Engineer: The target is a DUF1353 domain-containing protein from Halomonas, possibly a single domain of it: MQVEIPHRLLTTRAPSDAPAPWARHATRWMVASTWVVIADGKRFEIPVGFVFDGSSVPRLLWWLWPPGYAPAWEAACFHDWCYAFGYRRVSKRFADDAFRSIMLRQGARPWIARIFHAAVSRFGRGGW

The starting design is a minibinder of three helices: QEDEVMRLFFRFMRKAQRRILKKKGGSDDEDQESVEAAMARMSPKEYKKAKKPDQKDFRKFVEKVLAIEAQ

Folding the sequences together gives this model.
Amino acid sequence: MQVEIPHRLLTTRAPSDAPAPWARHATRWMVASTWVVIADGKRFEIPVGFVFDGSSVPRLLWWLWPPGYAPAWEAACFHDWCYAFGYRRVSKRFADDAFRSIMLRQGARPWIARIFHAAVSRFGRGGW
Amino acid sequence: QEDEVMRLFFRFMRKAQRRILKKKGGSDDEDQESVEAAMARMSPKEYKKAKKPDQKDFRKFVEKVLAIEAQ
């Protein structure tokens, strides 16, 4: 999958009262400035105020490879958005493929990105 | 080769998830999906208190994958 990300994702710690039923972890992050992802020529604007924590990904993976080590910060944000809101615009496969492609763009080792992709493909459940 | 990496990972993941939950179950894919669903329902406090994956098992898994990737 071809991915372009013109500007880095900017985040802040999510407010404790932010409504995010898709985010099940104690520590949650919020998009601080509208974030643009272009995947296979399709433009996505992830809005300021979107809360994410990687809940679209099996929890064990974050234990093995934290988002900064993977790296998977941007991938988690886009994937959580697709699973929570984007499922009417893109397929599950599109979202899962984007996860891997965004990881690779950030410098993830190919075998780690393949593992994340396989895990979300098998166990990930979004609005579909 | 890719299939072998995924096979090794899912074998490790199954063992790690069962240890985190300390749950007995069968050994098929139905049991694995059941374990993953239980982990998804854990509260953050419960998940933080859960046993971590065995470091020796994880190191052994990583070594096998790196050997395959070096070919």
């Amino acid at each position: 999958m071809q991915v372009e990300i013109p500007h880095r994702l900017l985040t802040t710690r999510a407010p404790s009262d932010a409504p995010a039923p898709w985010a099940r972890h104690a520590t949650r992050w919020m998009v601080a400035s509208t974030w643009v992802v272009i995947a296979d020529g399709k433009r996505f604007e992830i809005p300021v105020g979107f809360v994410f924590d990687g809940s679209s990904v099996p929890r064990l993976l974050w234990w093995l490879w934290p988002p900064g080590y993977a790296p998977a910060w941007e991938a988690a944000c886009f994937h959580d958005w697709c699973y929570a809101f984007g499922y009417r615009r893109v397929s599950k496969r599109f979202a899962d493929d984007a996860f891997r492609s965004i990881m690779l763009r950030q410098g993830a080792r190919p075998w780690i990105a393949r593992i994340f992709h396989a895990a979300v493909s098998r166990f990930g459940r979004g609005g579909w | 080769q890719e299939d072998e990496v995924m096979r090794l990972f899912f074998r490790f993941m199954r063992k790690a998830q069962r240890r985190i939950l300390k749950k007995k179950g069968g050994s098929d894919d139905e049991d694995q999906e059941s374990v993953e669903a239980a982990m998804a329902r854990m509260s953050p406090k419960e998940y933080k208190k859960a046993k971590k994956p065995d470091q020796k098992d994880f190191r052994k898994f990583v070594e096998k994958v790196l050997a395959i990737e070096a070919q």

What does the site look like?

Analyst: It is mostly helical and hydrophobic. One stretch of the target offers Pro58, Leu60, Leu61, Trp63, Leu64 and Trp65, and another offers Trp111, Ile115, Ala118, Ala119 and Phe123. His25, Arg59, Arg109, Arg114 and Arg122 add polar, largely positive side chains. Every structure and outcome here is a computed prediction, with nothing measured in an assay.

Engineer: Each trial is compared with the baseline, the best design so far, and swaps are always in the binder. What does p.Pro53Glu do in helix 3?

Analyst: The design is predicted to bind more tightly and becomes the baseline. Pro53 lies against the target's Trp63 and Leu64, whereas Glu53 holds no lasting contact. Elsewhere, binder Glu2 gains a salt bridge to target Arg114, and binder Glu36 a hydrogen bond to the backbone of target Arg59. Removing a proline may let the helix settle differently.

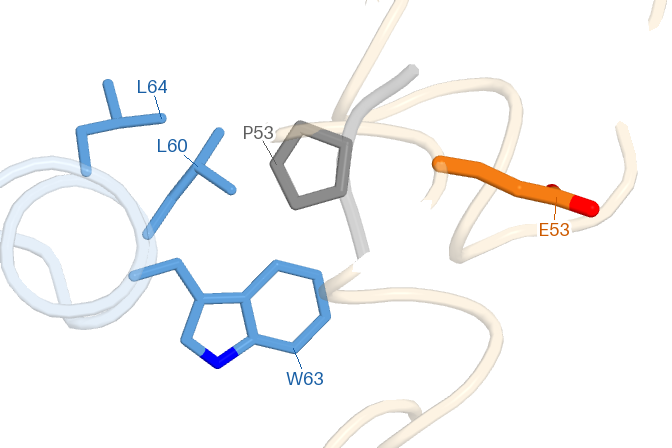
p.Pro53Glu near Leu60, Trp63 and Leu64, with the old side chain gray, the new one orange and target residues blue. In every panel, a dashed line is a polar contact in that particular model; the text goes by what most predictions agree on, which may be fewer bonds.

Engineer: And p.Ala50Phe, in the same helix?

Analyst: Predicted binding is about the same, so Ala50 stays. Both side chains rest against target Trp63, and the ring finds no additional partner.

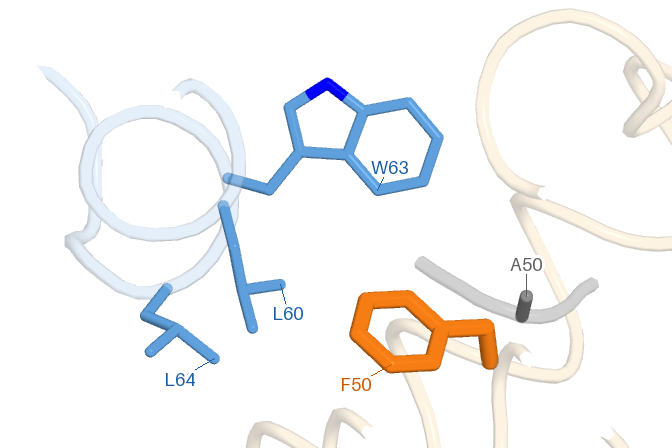
p.Ala50Phe with the target's Leu60, Trp63 and Leu64.

Engineer: What about p.Asp54Tyr, a turn further along?

Analyst: The prediction hardly moves, and the baseline stands. Asp54 touches target Trp63, while tyrosine also reaches Leu60 and Leu64 and hydrogen-bonds to the Leu60 backbone. However, the binder's Met6, Phe12 and Ala16 lose contacts, which may cancel the gain.

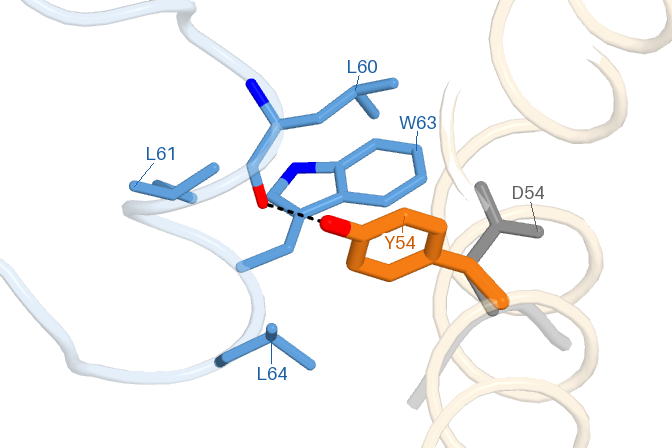
p.Asp54Tyr beside the target's Leu60, Leu61, Trp63 and Leu64.

Engineer: How does p.Gln17Glu fare in helix 1?

Analyst: It is predicted to bind more weakly and is dropped. Gln17 grazes the target's Leu60 and Phe123, and glutamate grazes only Phe123. Such faint contacts explain little, though a negative charge may be unwelcome at this hydrophobic edge.

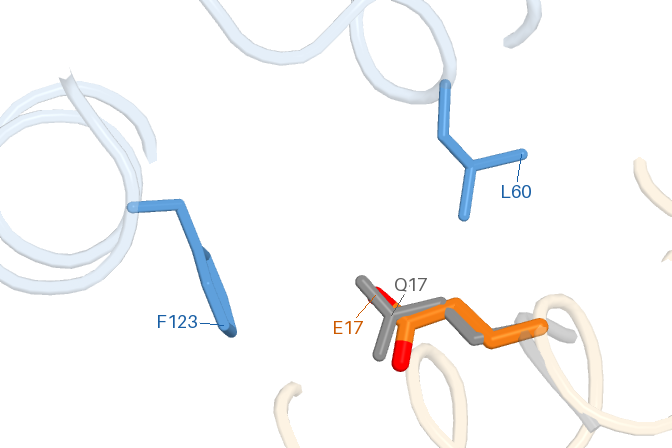
p.Gln17Glu with the target's Leu60 and Phe123.

Engineer: In helix 2, what comes of p.Met39Gly?

Analyst: This design is also predicted to bind more weakly, so Met39 remains. Methionine lies against the target's Arg59 and Trp63, while glycine merely brushes Trp22. Losing that packing probably matters, and glycine tends to loosen helices too.

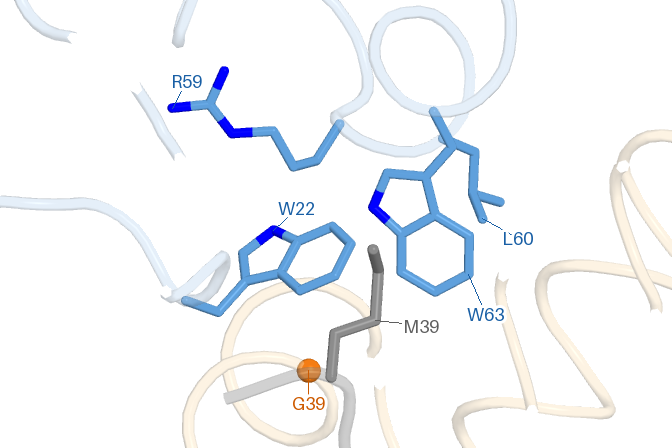
p.Met39Gly amid the target's Trp22, Arg59, Leu60 and Trp63.

Engineer: And p.Gln32Asp, earlier in that helix?

Analyst: The model has it binding more weakly, and it is set aside. Gln32 meets the target's Pro58 and Phe123, but the shorter aspartate keeps only Phe123. Reduced reach and a charge beside a ring are plausible costs, despite a new salt bridge from binder Glu36 to target Arg59.

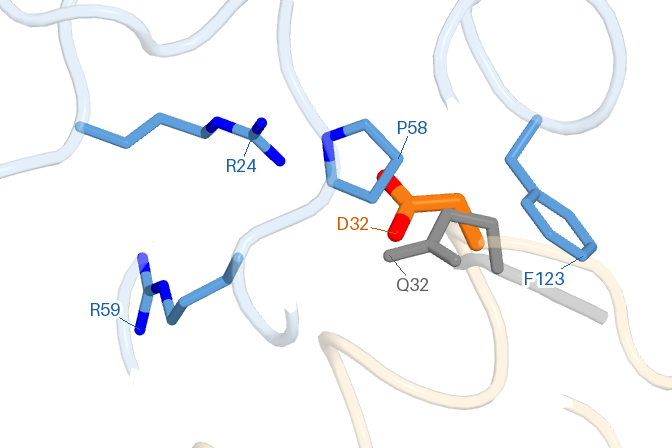
p.Gln32Asp with the target's Arg24, Pro58, Arg59 and Phe123.

Engineer: What happens with p.Ile20Gln in helix 1?

Analyst: It is expected to bind more weakly, so Ile20 stays. Both residues touch target Trp63, which suggests that the kind of contact matters: a hydrocarbon side chain probably suits the indole better than a polar amide.

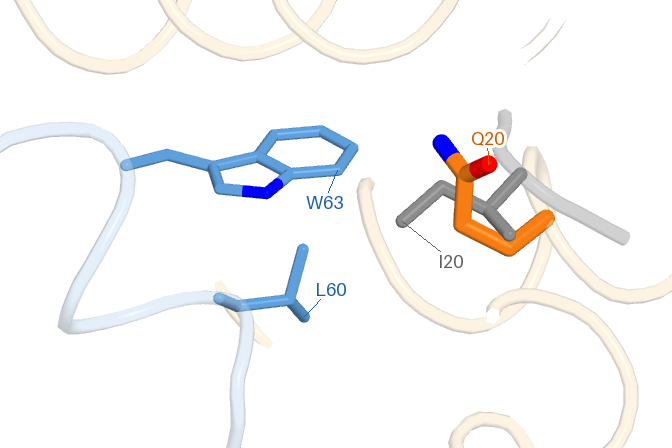
p.Ile20Gln next to the target's Leu60 and Trp63.

Engineer: What does p.Lys51Glu do in helix 3?

Analyst: The variant is predicted to bind far more weakly and is discarded. Lys51 lies along target Trp63, and with glutamate the model cannot place the binder reliably. Lysine's long chain and positive charge can both favor an aromatic ring, but without a trustworthy structure that explanation is tentative.

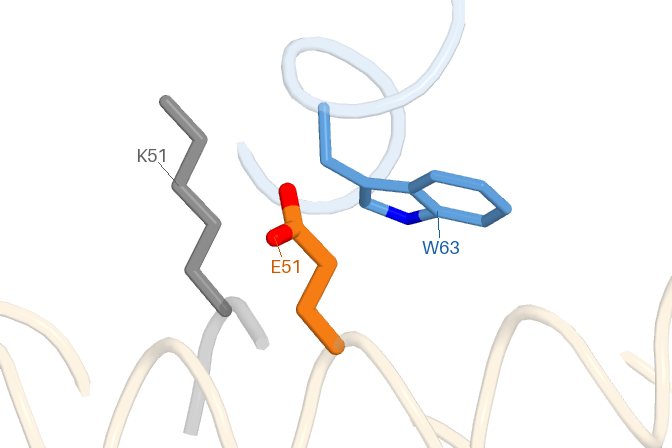
p.Lys51Glu with the target's Trp63.

Engineer: Back at position 39, what about p.Met39Lys?

Analyst: It is predicted to bind far more weakly, and methionine stays. Again no dependable arrangement emerges. Lysine would bring a positive charge to where Met39 meets the target's Arg59 and Trp63, possibly repelling the arginine. Together with glycine, this suggests a need for uncharged bulk.

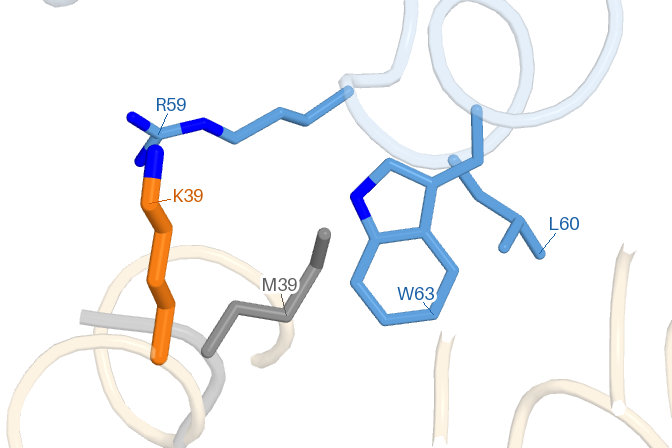
p.Met39Lys laid onto the earlier design's pose, with the target's Arg59, Leu60 and Trp63.

Engineer: How about p.Glu36Ile, a turn earlier?

Analyst: Predicted binding is essentially unchanged, as is the baseline. Glu36 touches target Arg59 and hydrogen-bonds to its backbone, while isoleucine only skims it. That bond appears dispensable.

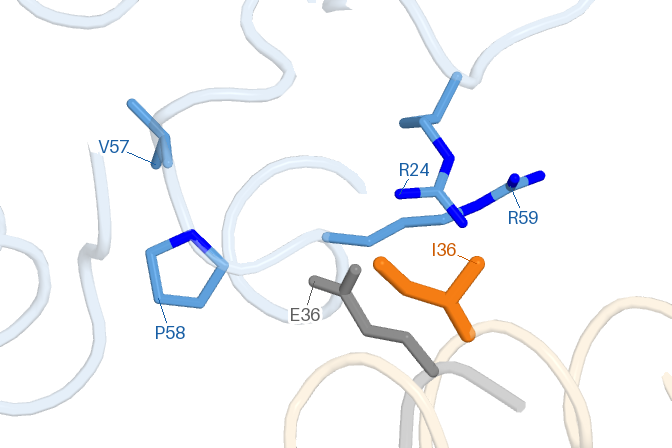
p.Glu36Ile near the target's Arg24, Val57, Pro58 and Arg59.

Engineer: And p.Glu69Tyr, near the binder's C-terminus?

Analyst: It comes out about level in the prediction and is not kept. A hydrogen bond to target Trp111 gives way to packing against the same residue, and binder Asp3 gains a salt bridge to target Arg114. Either kind of contact seems acceptable here.

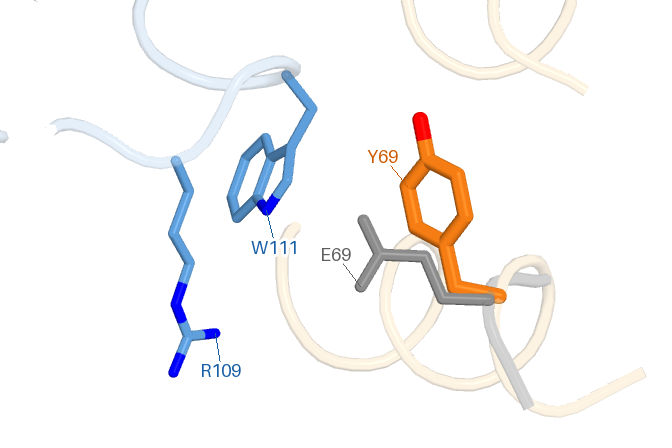
p.Glu69Tyr with the target's Arg109 and Trp111.

Engineer: What does p.Met6Ile do in helix 1?

Analyst: This one is predicted to bind more tightly, making it the new baseline. Met6 contacts the target's Arg114 and Ile115, and isoleucine adds Ala118. The binder's Phe9 and Met13 also pick up target Leu61 and Pro58, respectively. A compact, branched side chain may seat the helix more snugly.

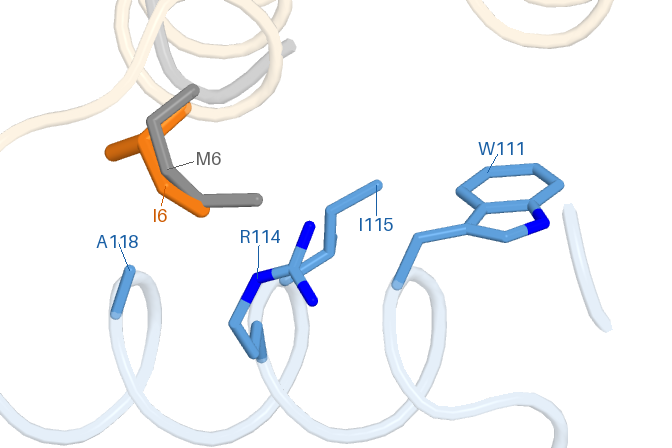
p.Met6Ile against the target's Trp111, Arg114, Ile115 and Ala118.

Engineer: What about p.Ala40Tyr in helix 2?

Analyst: The model sees no real difference, so Ala40 stays. Alanine has no consistent partner, whereas tyrosine reaches the target's Pro19 and Trp22. Extra contact outside the main patch apparently adds little.

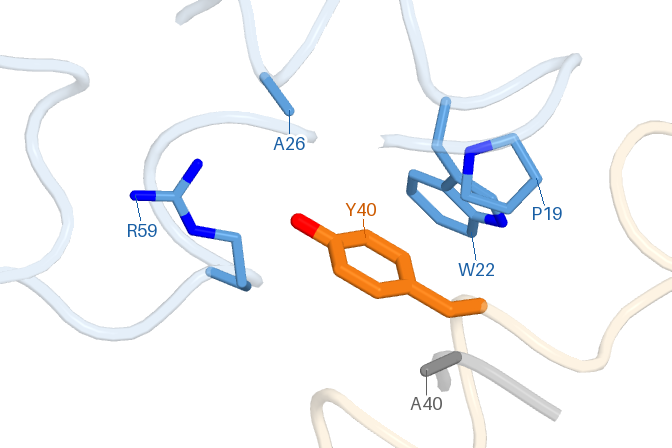
p.Ala40Tyr with the target's Pro19, Trp22, Ala26 and Arg59.

Engineer: How does a trial combining p.Ser34Ala and p.Asp54Val turn out?

Analyst: The pair is predicted to bind more tightly, and both swaps enter the baseline. Position 34 has no stable target contact before or after, though alanine generally favors helices. Val54 keeps aspartate's contact with target Trp63 and adds Leu60, while binder Glu36 gains a hydrogen bond to target His25. A small hydrophobic residue may fit where bulky tyrosine brings no benefit, but neither swap is tested alone, so neither can claim the credit.

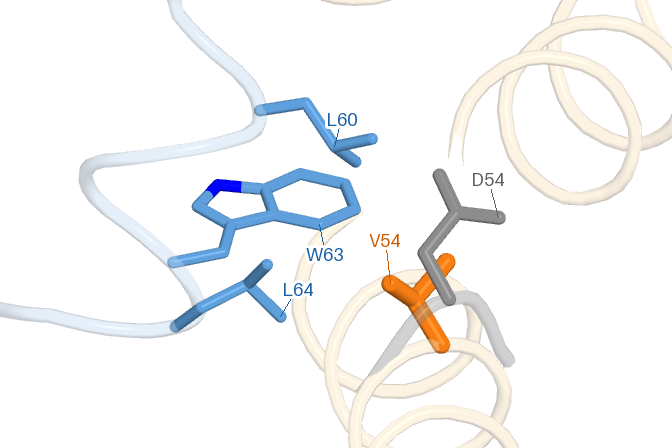
p.Asp54Val beside the target's Leu60, Trp63 and Leu64.

Engineer: Returning to position 17, what does p.Gln17Arg give?

Analyst: About the same predicted binding, so glutamine remains. Faint contacts with the target's Pro58 and Leu60 are exchanged for a firmer one with Phe123. The position seems to accept a neutral or positive residue more readily than glutamate.

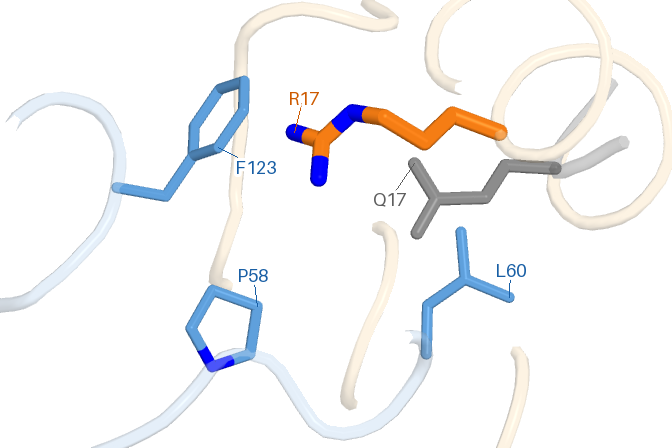
p.Gln17Arg with the target's Pro58, Leu60 and Phe123.

Engineer: And p.Ala50Thr?

Analyst: The prediction stays level, and the swap is left out. Threonine touches target Trp63 just as alanine and phenylalanine do, so this position appears tolerant of size.

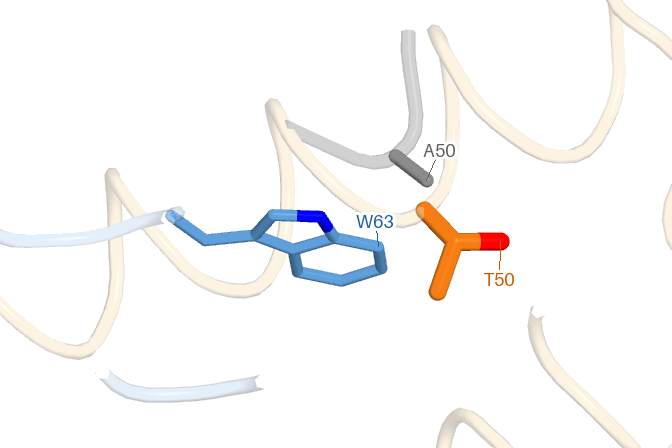
p.Ala50Thr next to the target's Trp63.

Engineer: What comes of p.Glu33Asn in helix 2?

Analyst: No appreciable change is predicted, and Glu33 stays. Neither residue holds a persistent contact with the target in this baseline, which may be why removing the charge matters little.

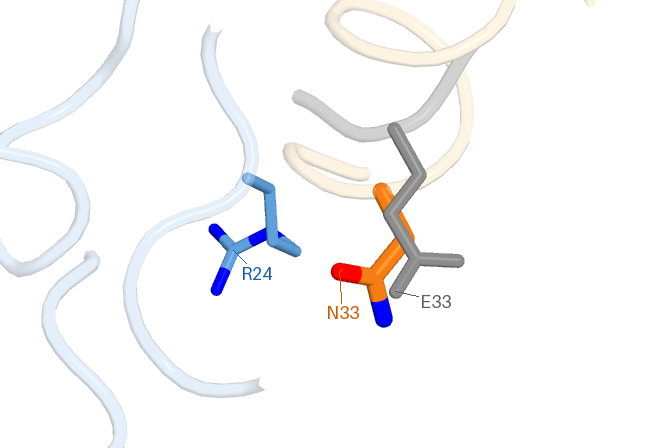
p.Glu33Asn with the target's Arg24.

Engineer: What about p.Glu36Ser together with p.Phe58Ile?

Analyst: That design is predicted to bind more weakly, and neither swap is kept. Serine gives up glutamate's contacts with the target's His25 and Arg59. In helix 3, binder Phe58 spans the target's Leu64 and Trp65, but isoleucine reaches only Leu64. Since position 36 tolerates isoleucine, I suspect the lost ring, although this trial cannot separate the two.

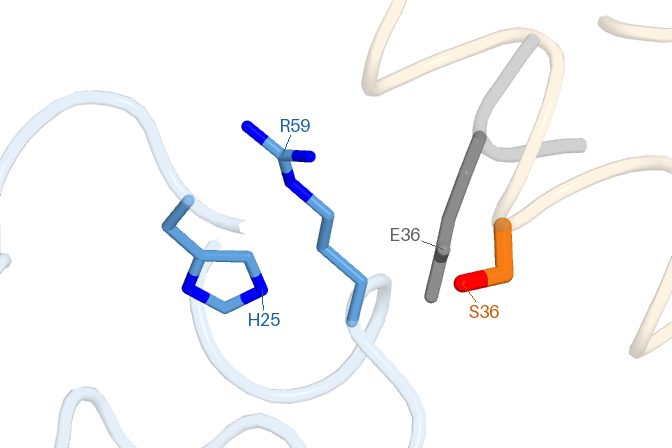
p.Glu36Ser near the target's His25 and Arg59.

Engineer: And p.Glu36Asp with p.Gln55Met?

Analyst: Predicted binding is much the same, so the baseline holds. Asp36 still touches target Arg59 and hydrogen-bonds to its backbone instead of to His25. Met55 loses glutamine's hydrogen bond to the backbone of target Trp63, only brushing that residue and Leu64. Neither original bond looks essential, though the swaps could offset each other.

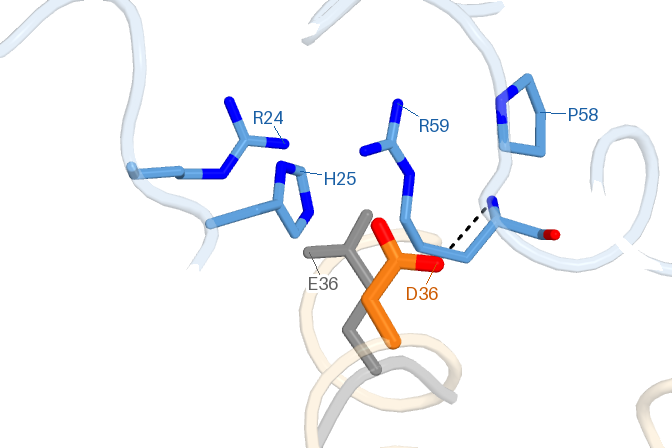
p.Glu36Asp with the target's Arg24, His25, Pro58 and Arg59.

Engineer: Which design is best overall?

Analyst: The one carrying p.Pro53Glu, p.Met6Ile, p.Ser34Ala and p.Asp54Val. It is predicted to bind far more tightly than the start, and its interface is modelled with confidence. Its sequence is: QEDEVIRLFFRFMRKAQRRILKKKGGSDDEDQEAVEAAMARMSPKEYKKAKKEVQKDFRKFVEKVLAIEAQ

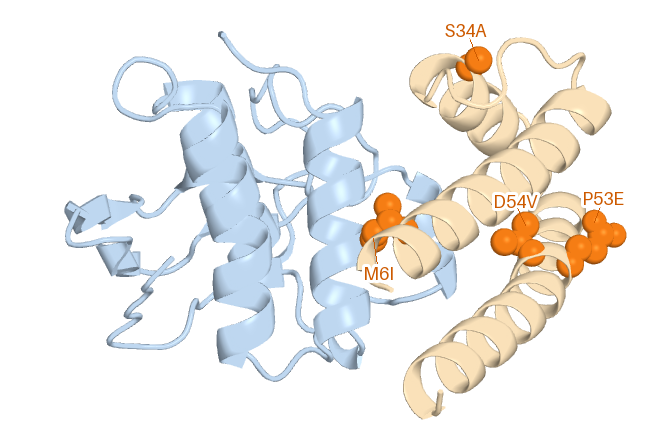
The whole final complex, with the target pale blue, the binder pale orange and side chains that differ from the start as orange spheres.

Engineer: So what does this target want from a binder?

Analyst: The predictions favor close hydrophobic packing. In binder helix 1, branched Ile6 fits against the target's Arg114, Ile115 and Ala118. Binder Phe9, Phe10 and Met13 cover a surface running from target Pro58 and Leu61 to Phe123, while Phe61 and Val65 cover target Trp111, though no trial varies those five.

Around target Trp63, the predictions favor hydrophobic Ile20, uncharged and bulky Met39, and long, positive Lys51. Val54 and aromatic Phe58 look suitable too, on the evidence of paired swaps only. Gln32 bridges the target's Pro58 and Phe123, and glutamate is preferred to proline at binder position 53.

The predictions argue against acidic residues at binder positions 17, 32 and 51, glutamine at 20, and glycine or lysine at 39. Large rings at 40, 50, 54 or 69 bring no predicted gain, so matching a side chain to its surroundings appears to count for more than adding contacts.